# Mutating an antibody Fv against a Propionibacteriaceae antibiotic biosynthesis monooxygenase

Target monooxygenase sequence: MSYQVIAQYRARPDTADQVAELLPRLAAASRTEAGCQAYTVNRDLEDTARFVIVETYRTAEDLATHRETEHFNEIAVGQIIPLLAHREVSAGQLDPV

Starting Fv sequence: VH: EVQLQQSGAELVRPGASVKLSCKASGYSFTGYADHWVKQTPVHGLEWIGAIYPGFEIIVYNQKFKGKATLTADISSTTAYMELRSLTSEDSAVYFCISDDFLEGPDYWGQGTTLTVSS VL: DIVMTQSPSSLAVSAGEKVTLSCKSSQSLFLKVNGKYRLAWYQQKPGLSPTLLIYWGSTRHSGVPDRFTGSGSGTDFTLTITSVQAEDLAVYYCKQYYYKYTFGGGTKLEIK

Here is the predicted structure of the unmutated complex.
């Protein structure tokens, strides 16, 4: 089974381009994890302060492992999160393909 | 004005659990992180972990995984830390800290003294 | 994890003297997005909670006397106290907040 995460970010005023610069770095590092099956970053074309991140992991435990990585803590928590006004996360299992 | 009010001193027996609280006011609770720090004479200040209520993120110091559990209640603007399987090594002063990286300064609660003795 | 090393572990000085406290990190604390260092200094007087002196490496917190100055860059940081006063008796801690928190071991300052 796959475990999908959809994260919705809204940047604080005047931080959106900085978020857009950092997210590809987080995505590239996250894809090196054995349990990360996909990691995509999408910027809203109409509201350029909004981003959608779609992440797929083998299991929920692999998501927990992802949140313990150095790149998650350094890039996501240390650099991106302080630039956000809002973050919403939904997660769930996907049916087998 | 950011204010953090921590729960009162605790005297507990070894093997028990305790849940410490940190009531926040004067800011948007979901716009800040709540950190917990342990202080002892031997080890000084040790970071336990942080919870980001508005972002649903919890980060632990590896040393305290399995010992501490961080939670938060957005409706009551209160952060909690539960410490389990208490031993004398858990006797310390515990601080909560509210942190807003974009505004710079952080804010400390008054501390909660935990004494674990038989 | 980022390791913070403080020196000296303790010192005693006379009132009016200048002291410099050292804090070193195991990696750079520089945050490119704002050009500042995620390094803070705290003063903890006996029996009290730590109080913030300096954040962003060199920014003095509101209400902190001008005799407290934070400086440094990269991995090497200092807290300078000019004209030390009796009320400066405390333990001083540095903290990195680049990601997670890590505290230095503290420097105990005594006034003769």
């Amino acid at each position: 089974m796959s475990y999908q995460v959809i994260a919705q970010y809204r940047a604080r005023p005047d931080t959106a381009d900085q978020v857009a610069e950092l997210l590809p770095r987080l995505a590239a590092a996250s894809r090196t994890e054995a349990g990360c099956q996909a990691y995509t970053v999408n910027r809203d074309l109409e509201d350029t302060a909004r981003f959608v991140i779609v992440e797929t992991y083998r299991t929920a435990e692999d998501l927990a492992t992802h949140r313990e990585t150095e790149h998650f803590n350094e890039i996501a928590v240390g650099q991106i999160i302080p630039l956000l006004a809002h973050r919403e996360v939904s997660a769930g299992q996907l049916d087998p393909v | 004005e950011v204010q953090l009010q921590q729960s009162g001193a605790e005297l507990v027996r070894p093997g028990a659990s305790v849940k410490l609280s940190c009531k926040a006011s004067g800011y948007s609770f979901t716009g800040y992180a709540d950190h917990w720090v342990k202080q002892t004479p031997v080890h000084g200040l040790e970071w336990i972990g942080a919870i980001y209520p508005g972002f649903e993120i919890i980060v632990y110091n590896q040393k305290f995984k399995g010992k501490a559990t961080l939670t938060a209640d957005i409706s009551s603007t209160t952060a909690y830390m539960e410490l389990r399987s208490l031993t004398s090594e858990d006797s310390a002063v515990y601080f909560c800290i509210s942190d807003d990286f974009l505004e710079g300064p952080d804010y400390w609660g008054q501390g909660t003294t935990l004494t674990v003795s038989s | 994890d980022i390791v913070m090393t403080q020196s000296p572990s303790s010192l005693a000085v006379s009132a009016g003297e200048k002291v410099t406290l050292s804090c070193k990190s195991s990696q750079s604390l520089f945050l490119k997005v704002n050009g500042k260092y995620r390094l803070a200094w705290y003063q903890q007087k006996p029996g009290l909670s730590p109080t913030l002196l300096i954040y962003w490496g060199s920014t003095r917190h509101s209400g902190v006397p001008d005799r407290f100055t934070g400086s440094g860059s990269g991995t090497d940081f200092t807290l300078t106290i000019t004209s030390v006063q009796a009320e400066d008796l405390a333990v001083y801690y540095c903290k990195q907040y680049y990601y997670k928190y890590t505290f230095g071991g503290g420097t105990k300052l005594e006034i003769k």

The site is a largely helical face of the target with an adjoining strand. It includes an acidic stretch (E68, E70, E74), a hydrophobic patch (V77, I81, P82, L84), the strand around R87 and a neighboring helix bearing Q18. In the starting design, the heavy chain covers the patch and strand, while the light chain meets target Q18, Q79 and much of the acidic stretch.

All structures and binding changes here are computed, and none is measured. Numbering is sequential along each chain, without a standard antibody scheme. Each round is compared with the parent, the best design up to that point.

## Round 1: heavy-chain F101I + L102Y

In CDR-H3, F101 rests on target P82, and L102 lies against target R12 and L83. Predicted affinity for F101I + L102Y is improved, and this design becomes the parent.

I101 now contacts target I81. Y102 keeps R12, takes over P82 and forms a hydrogen bond to the target backbone at L84. Tyrosine may suit this edge of the patch by offering both a ring and a polar group, although the two mutations are not separated.

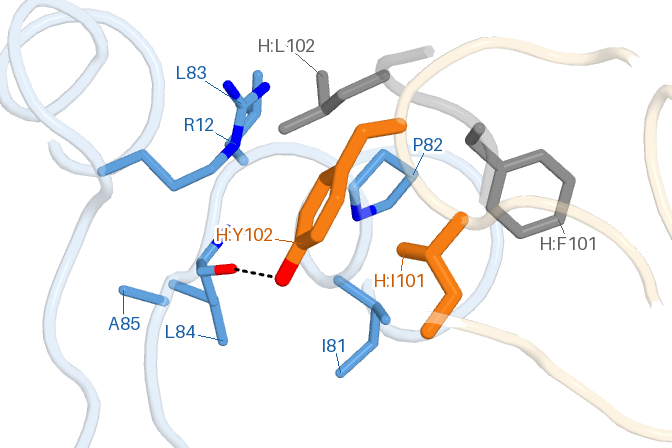
Heavy-chain F101I and L102Y near target R12, I81, P82 and L84, with old side chains in gray, new ones in orange and target residues in blue. Only one of the repeated predictions is pictured each time, with dashes for its possible hydrogen bonds; the text follows the consensus of the predictions, so the two can differ.

## Round 2: heavy-chain F55Y + I101V

F55 in CDR-H2 sits against target I81, L84, H86 and R87, with a backbone hydrogen bond to R87. I101 contacts target I81. The expectation is that F55Y + I101V greatly weakens binding, so the parent stands.

The variant yields no reliable model of the complex. The added hydroxyl may fit poorly at position 55, or valine may be too short to cover the patch.

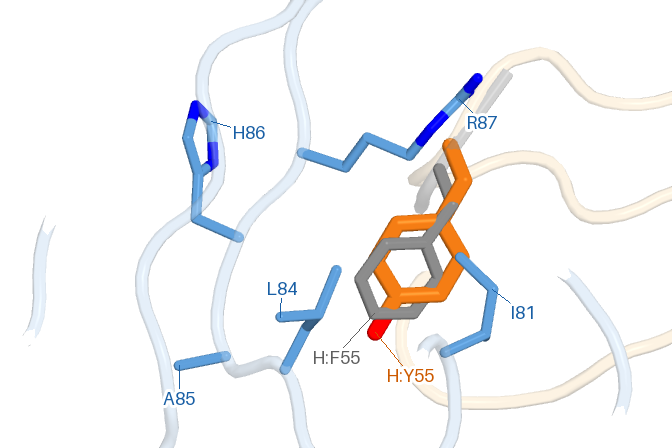
Heavy-chain F55Y, laid onto the parent's pose, beside target I81, L84, H86 and R87.

## Round 3: heavy-chain I57T + I101P

Both isoleucines touch target I81, and I57 in CDR-H2 also meets target R87. The resulting Fv is predicted to be a much looser binder than the parent and is set aside.

Its placement on the target is uncertain. Threonine removes nonpolar surface and proline restricts the CDR-H3 backbone, and either could disturb the packing around I81.

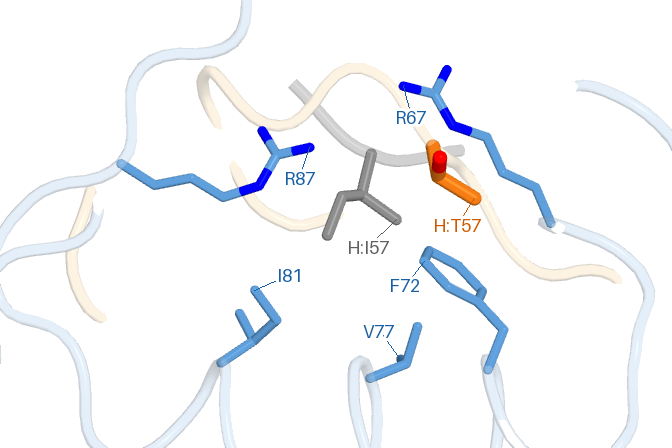
Heavy-chain I57T with target V77, I81 and R87.

## Round 4: heavy-chain E56M + V59S

In CDR-H2, E56 only grazes target R87 and V89, while V59 lies against target V77. Modelled binding under E56M + V59S is impaired, and the parent is kept.

M56 remains at the margin of R87, and S59 trades the V77 contact for a hydrogen bond to target N73. That bond probably does not repay the lost nonpolar contact, though removing an acid near R87 may also matter.

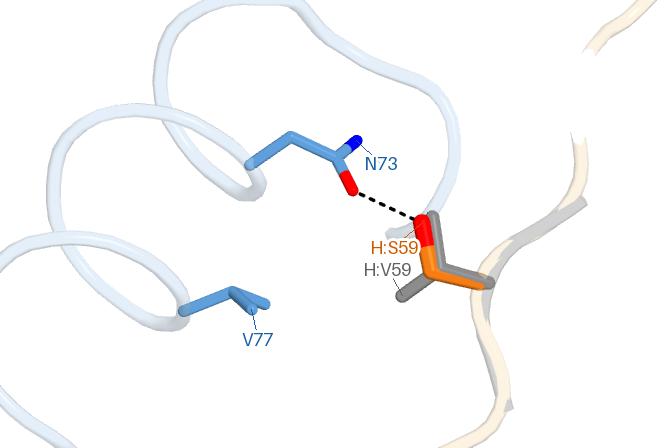
Heavy-chain V59S beside target N73 and V77.

## Round 5: heavy-chain I101G + light-chain V33I

Heavy-chain I101 contacts target I81, and light-chain V33 in CDR-L1 brushes target Q18, L22 and Q79. Predicted affinity for the pair is severely compromised, and neither mutation is retained.

No dependable pose emerges. Glycine removes a side chain from the patch and makes the loop more flexible, which seems a larger disturbance than adding one carbon at light-chain position 33.

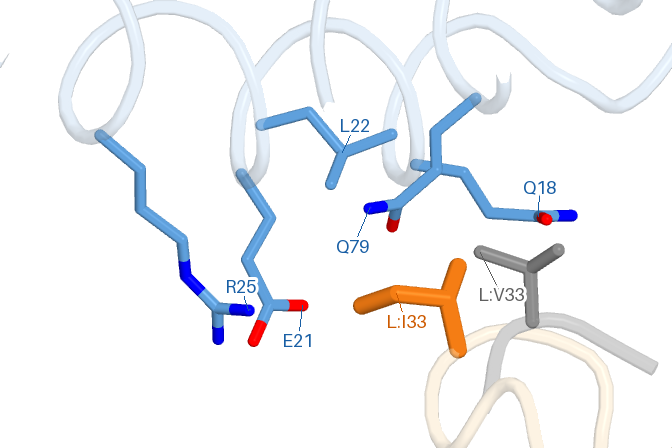
Light-chain V33I near target Q18, L22 and Q79.

## Round 6: light-chain Y98R + Y99K

In CDR-L3, Y98 rests on target E74 and hydrogen-bonds to it. Y99 covers target E70, N73 and E74, with a hydrogen bond to E70. The calculation suggests that Y98R + Y99K sharply weakens binding, leaving the parent in place.

The model cannot settle on a bound arrangement. Positive charges look complementary to these glutamates, but two flexible chains apparently cannot replace the packing the rings provide.

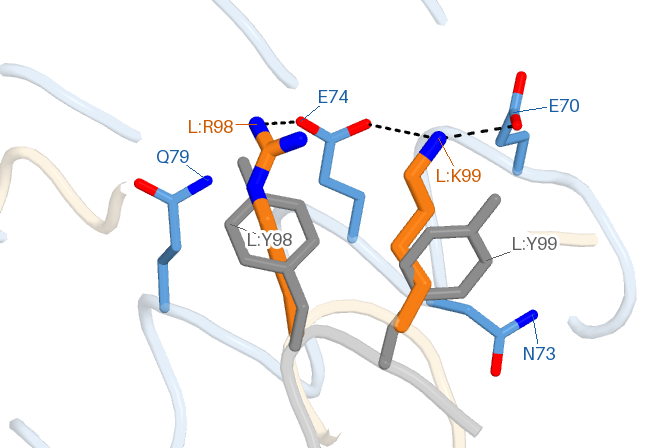
Light-chain Y98R and Y99K facing target E70, N73 and E74.

## Round 7: heavy-chain Y52H + light-chain Y98L

Heavy-chain Y52 in CDR-H2 lies across target V77 and I81, and light-chain Y98 engages target E74. This combination is predicted to bind far more loosely than the parent and is dropped.

The complex is not modelled with confidence. Histidine is smaller and more polar than tyrosine and may cover the patch poorly. Leucine also puts a wholly nonpolar side chain near an acid, so the cause remains open.

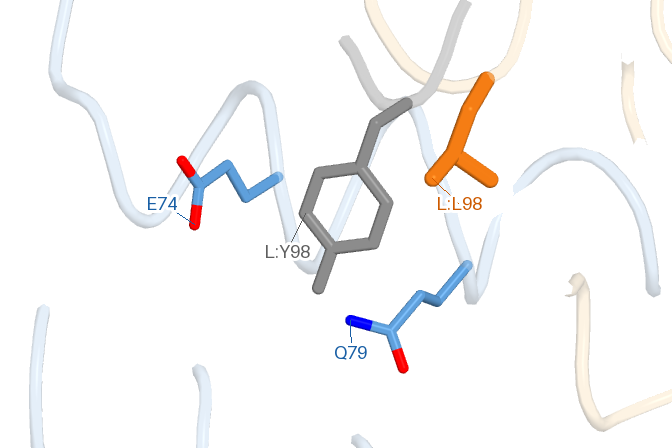
Light-chain Y98L near target E74 and Q79.

## Round 8: heavy-chain G31R + light-chain V33I

Heavy-chain G31 in CDR-H1 has no persistent target contact, and light-chain V33 only skims target Q18, L22 and Q79. Computed binding under G31R + V33I is improved, and both mutations enter the parent.

Light-chain I33 settles against target Q18, L22 and L83, and heavy-chain I57 gains target V77. Heavy-chain R31 makes no lasting contact. Better filling by isoleucine is the likelier explanation, though it is not isolated. The result also points to heavy-chain I101G as the liability in round 5.

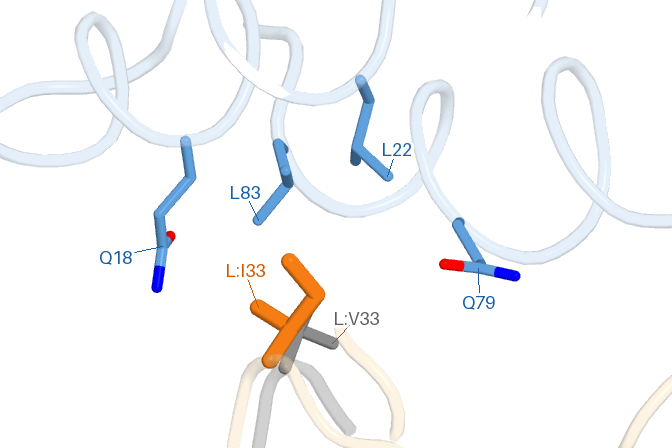
Light-chain V33I among target Q18, L22, Q79 and L83.

## Round 9: heavy-chain F55Q + light-chain Y98K

Heavy-chain F55 spans target I81 and L84 through R87, while light-chain Y98 packs against and hydrogen-bonds to target E74. Predicted affinity for F55Q + Y98K falls steeply, so the parent is unchanged.

Heavy-chain Q55 keeps the backbone bond to R87 but packs only against I81, and light-chain K98 forms a salt bridge with E74. Heavy-chain Y52 loses I81, and light-chain Y99 loses its bond to target E70. The salt bridge appears insufficient to offset the lost ring and these wider changes.

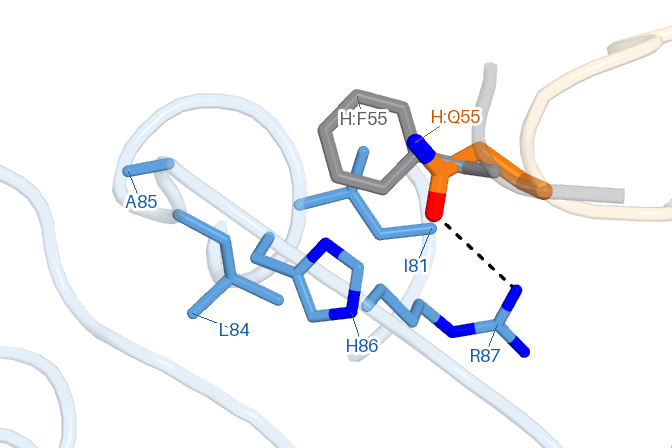
Heavy-chain F55Q against target I81, L84, A85, H86 and R87.

## Round 10: heavy-chain E56D + I57S

E56 lies at the fringe of target R87 and V89, and I57 contacts target V77, I81 and R87. E56D + I57S is expected to weaken binding greatly and is not adopted.

No trustworthy pose is found. As in round 3, a small polar residue at position 57 plausibly leaves the patch uncovered, but the shorter acid may contribute too.

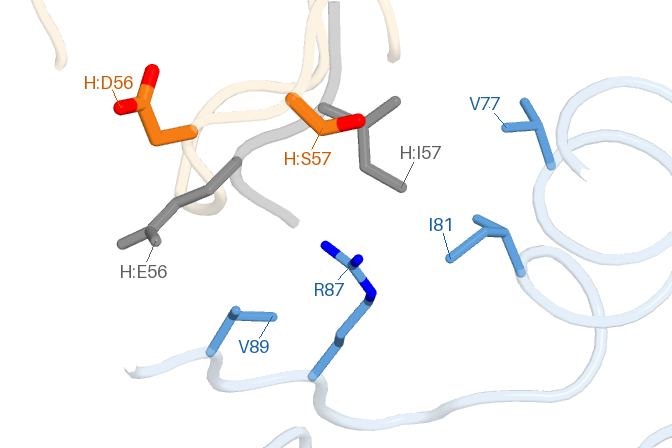
Heavy-chain E56D and I57S, laid onto the parent's pose, near target V77, I81, R87 and V89.

## Round 11: heavy-chain E56D + E103L

E56 makes glancing contact with target R87 and V89, and E103 in CDR-H3 rests on target P82. The resulting Fv is modelled as a far looser binder than the parent, which is retained.

D56 still grazes R87, and L103 still rests on P82. These nearly unchanged contacts do not explain the loss.

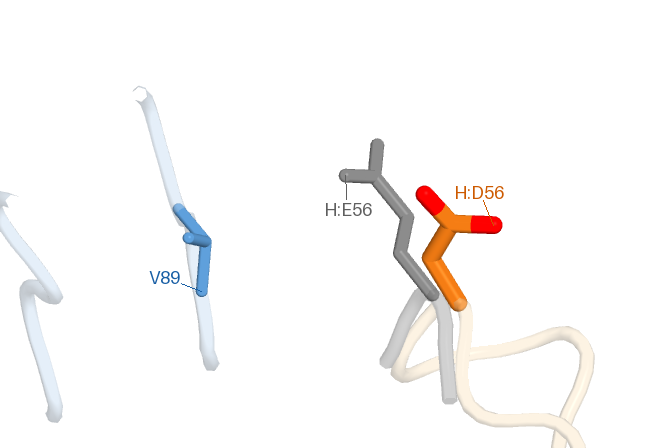
Heavy-chain E56D near target V89.

## Round 12: light-chain I33N + Y99Q

I33 sits against target Q18, L22 and L83. Y99 lies along target E70, N73 and E74 and hydrogen-bonds to E70. Predicted binding under I33N + Y99Q is heavily impaired, and the parent stays.

N33 makes only marginal contacts, and Q99 retains only E74. Both amides can form hydrogen bonds, yet neither seems to supply the packing surface of the residue it replaces.

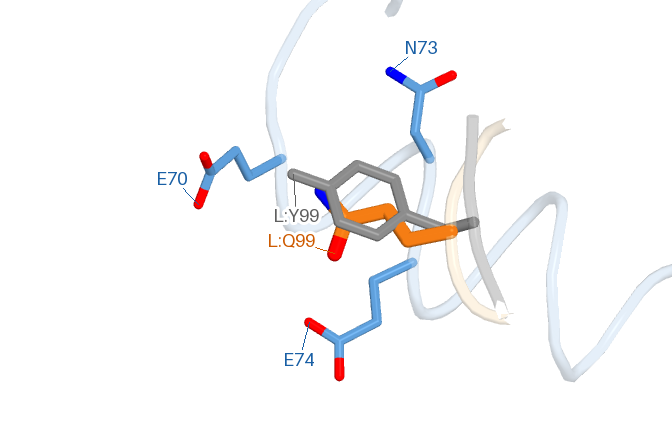
Light-chain Y99Q beside target E70, N73 and E74.

## Round 13: heavy-chain E103I + light-chain Y99G

Heavy-chain E103 touches target P82, and light-chain Y99 covers target E70, N73 and E74. Computed affinity for E103I + Y99G is strongly compromised, so the pair is discarded.

The binding mode is unresolved. Losing the whole tyrosine side chain is a probable cause, consistent with rounds 6 and 12, although a hydrophobic residue at heavy-chain position 103 also accompanies the loss in round 11.

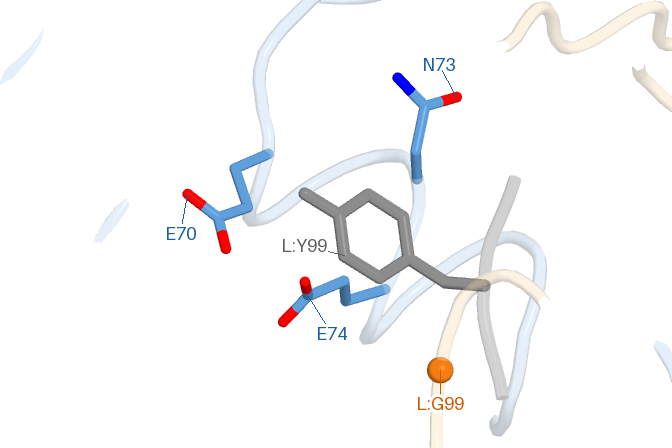
Light-chain Y99G with target E70, N73 and E74.

## Round 14: light-chain K32D + Y98T

K32 in CDR-L1 has no stable target contact, while Y98 lies on target E74 and hydrogen-bonds to it. The prediction is that K32D + Y98T strengthens binding, and this design becomes the parent.

D32 forms a salt bridge with target R25, despite sitting near the like-charged target E21. T98 still touches E74, without the hydrogen bond. Light-chain I33 gains E21, and light-chain R38 exchanges a hydrogen bond to the target G78 backbone for a salt bridge with E74. Heavy-chain Y102 loses its contact with target P82 and its bond to target L84.

The new charge pairs plausibly outweigh these losses, with the small threonine perhaps giving R38 access to E74. Neither mutation can be credited alone.

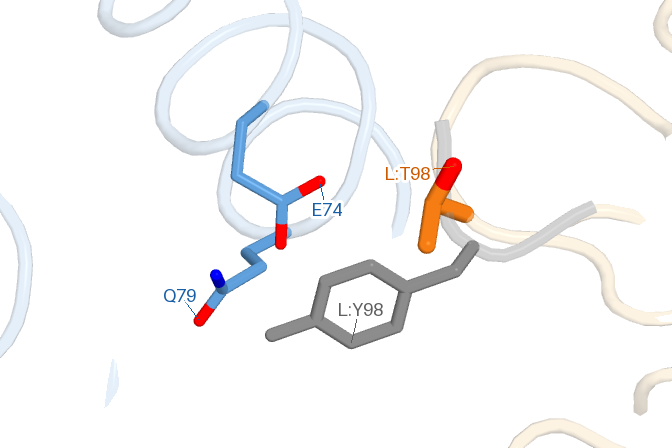
Light-chain Y98T near target E74 and Q79.

## Round 15: heavy-chain E103G + light-chain Y97F

In this parent, neither heavy-chain E103 nor light-chain Y97 in CDR-L3 holds a consistent target contact. The variant is predicted to bind about as tightly as the parent and does not replace it.

Both new residues stay off the target, although heavy-chain I101 gains a contact with target I81. The removed acid and hydroxyl appear dispensable in this pose.

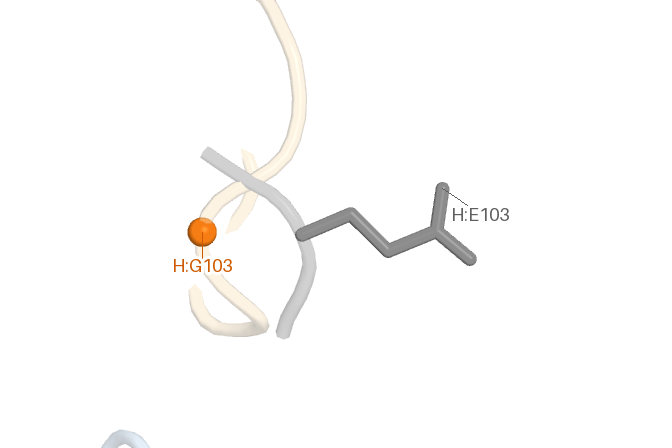
Heavy-chain E103G, with no target residue close enough to draw.

## Round 16: light-chain G57A + Y97F

Neither G57 in CDR-L2 nor Y97 regularly touches the target. Modelled binding under G57A + Y97F is essentially preserved, and the parent is kept.

A57 and F97 likewise form no lasting contacts, which probably explains why these small changes matter little.

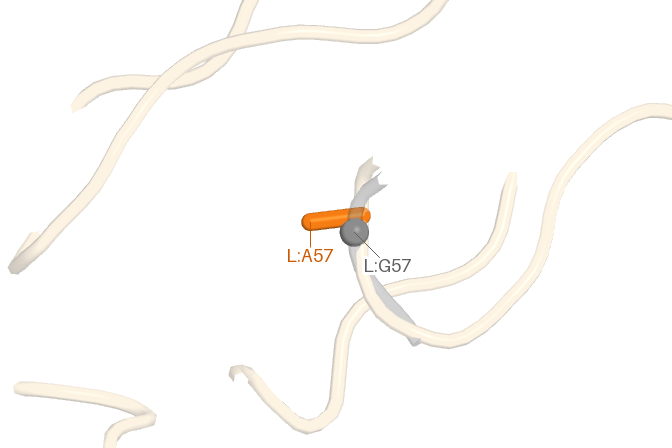
Light-chain G57A, with no target residue within drawing range.

## The resulting design

The best design comes from round 14 and carries heavy-chain G31R + F101I + L102Y and light-chain K32D + V33I + Y98T. It is predicted to bind far better than the starting Fv, with a confidently modelled interface.

Final sequence: VH: EVQLQQSGAELVRPGASVKLSCKASGYSFTRYADHWVKQTPVHGLEWIGAIYPGFEIIVYNQKFKGKATLTADISSTTAYMELRSLTSEDSAVYFCISDDIYEGPDYWGQGTTLTVSS VL: DIVMTQSPSSLAVSAGEKVTLSCKSSQSLFLDINGKYRLAWYQQKPGLSPTLLIYWGSTRHSGVPDRFTGSGSGTDFTLTITSVQAEDLAVYYCKQYTYKYTFGGGTKLEIK

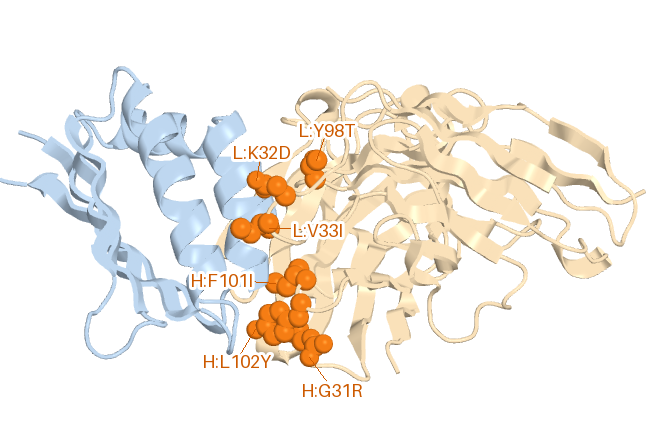
The whole final complex, with the target in pale blue, the binder in pale orange and side chains that differ from the start as orange spheres.

## What the predictions favor

Because the mutations come in pairs, preferences at single positions are inferences. On the heavy chain, the predictions favor broad nonpolar coverage of the target patch and strand: Y52 and I57 over V77 and I81, F55 from I81 to R87, and I101 at P82. At the edges, heavy-chain Y102 meets target R12, and framework K65 pairs with target E68.

On the light chain, they favor the Y99 ring along target E70, N73, E74 and V77, with its hydrogen bond to E70. Hydrophobic I33 lies against target Q18, E21 and L22, and L31 meets target Q79. Charge appears useful where it adds to this packing, as with light-chain D32 at target R25 and light-chain R38 at target E74. Light-chain position 98 accepts a small threonine, at least alongside D32.

The predictions disfavor smaller or more polar residues at heavy-chain positions 52, 55, 57, 59 and 101, and replacing light-chain I33 with asparagine or Y99 with a nonaromatic residue. Heavy-chain E56D and hydrophobic residues at heavy-chain position 103 also warrant caution. Above all, they argue against giving up a well-packed side chain for a single hydrogen bond or salt bridge.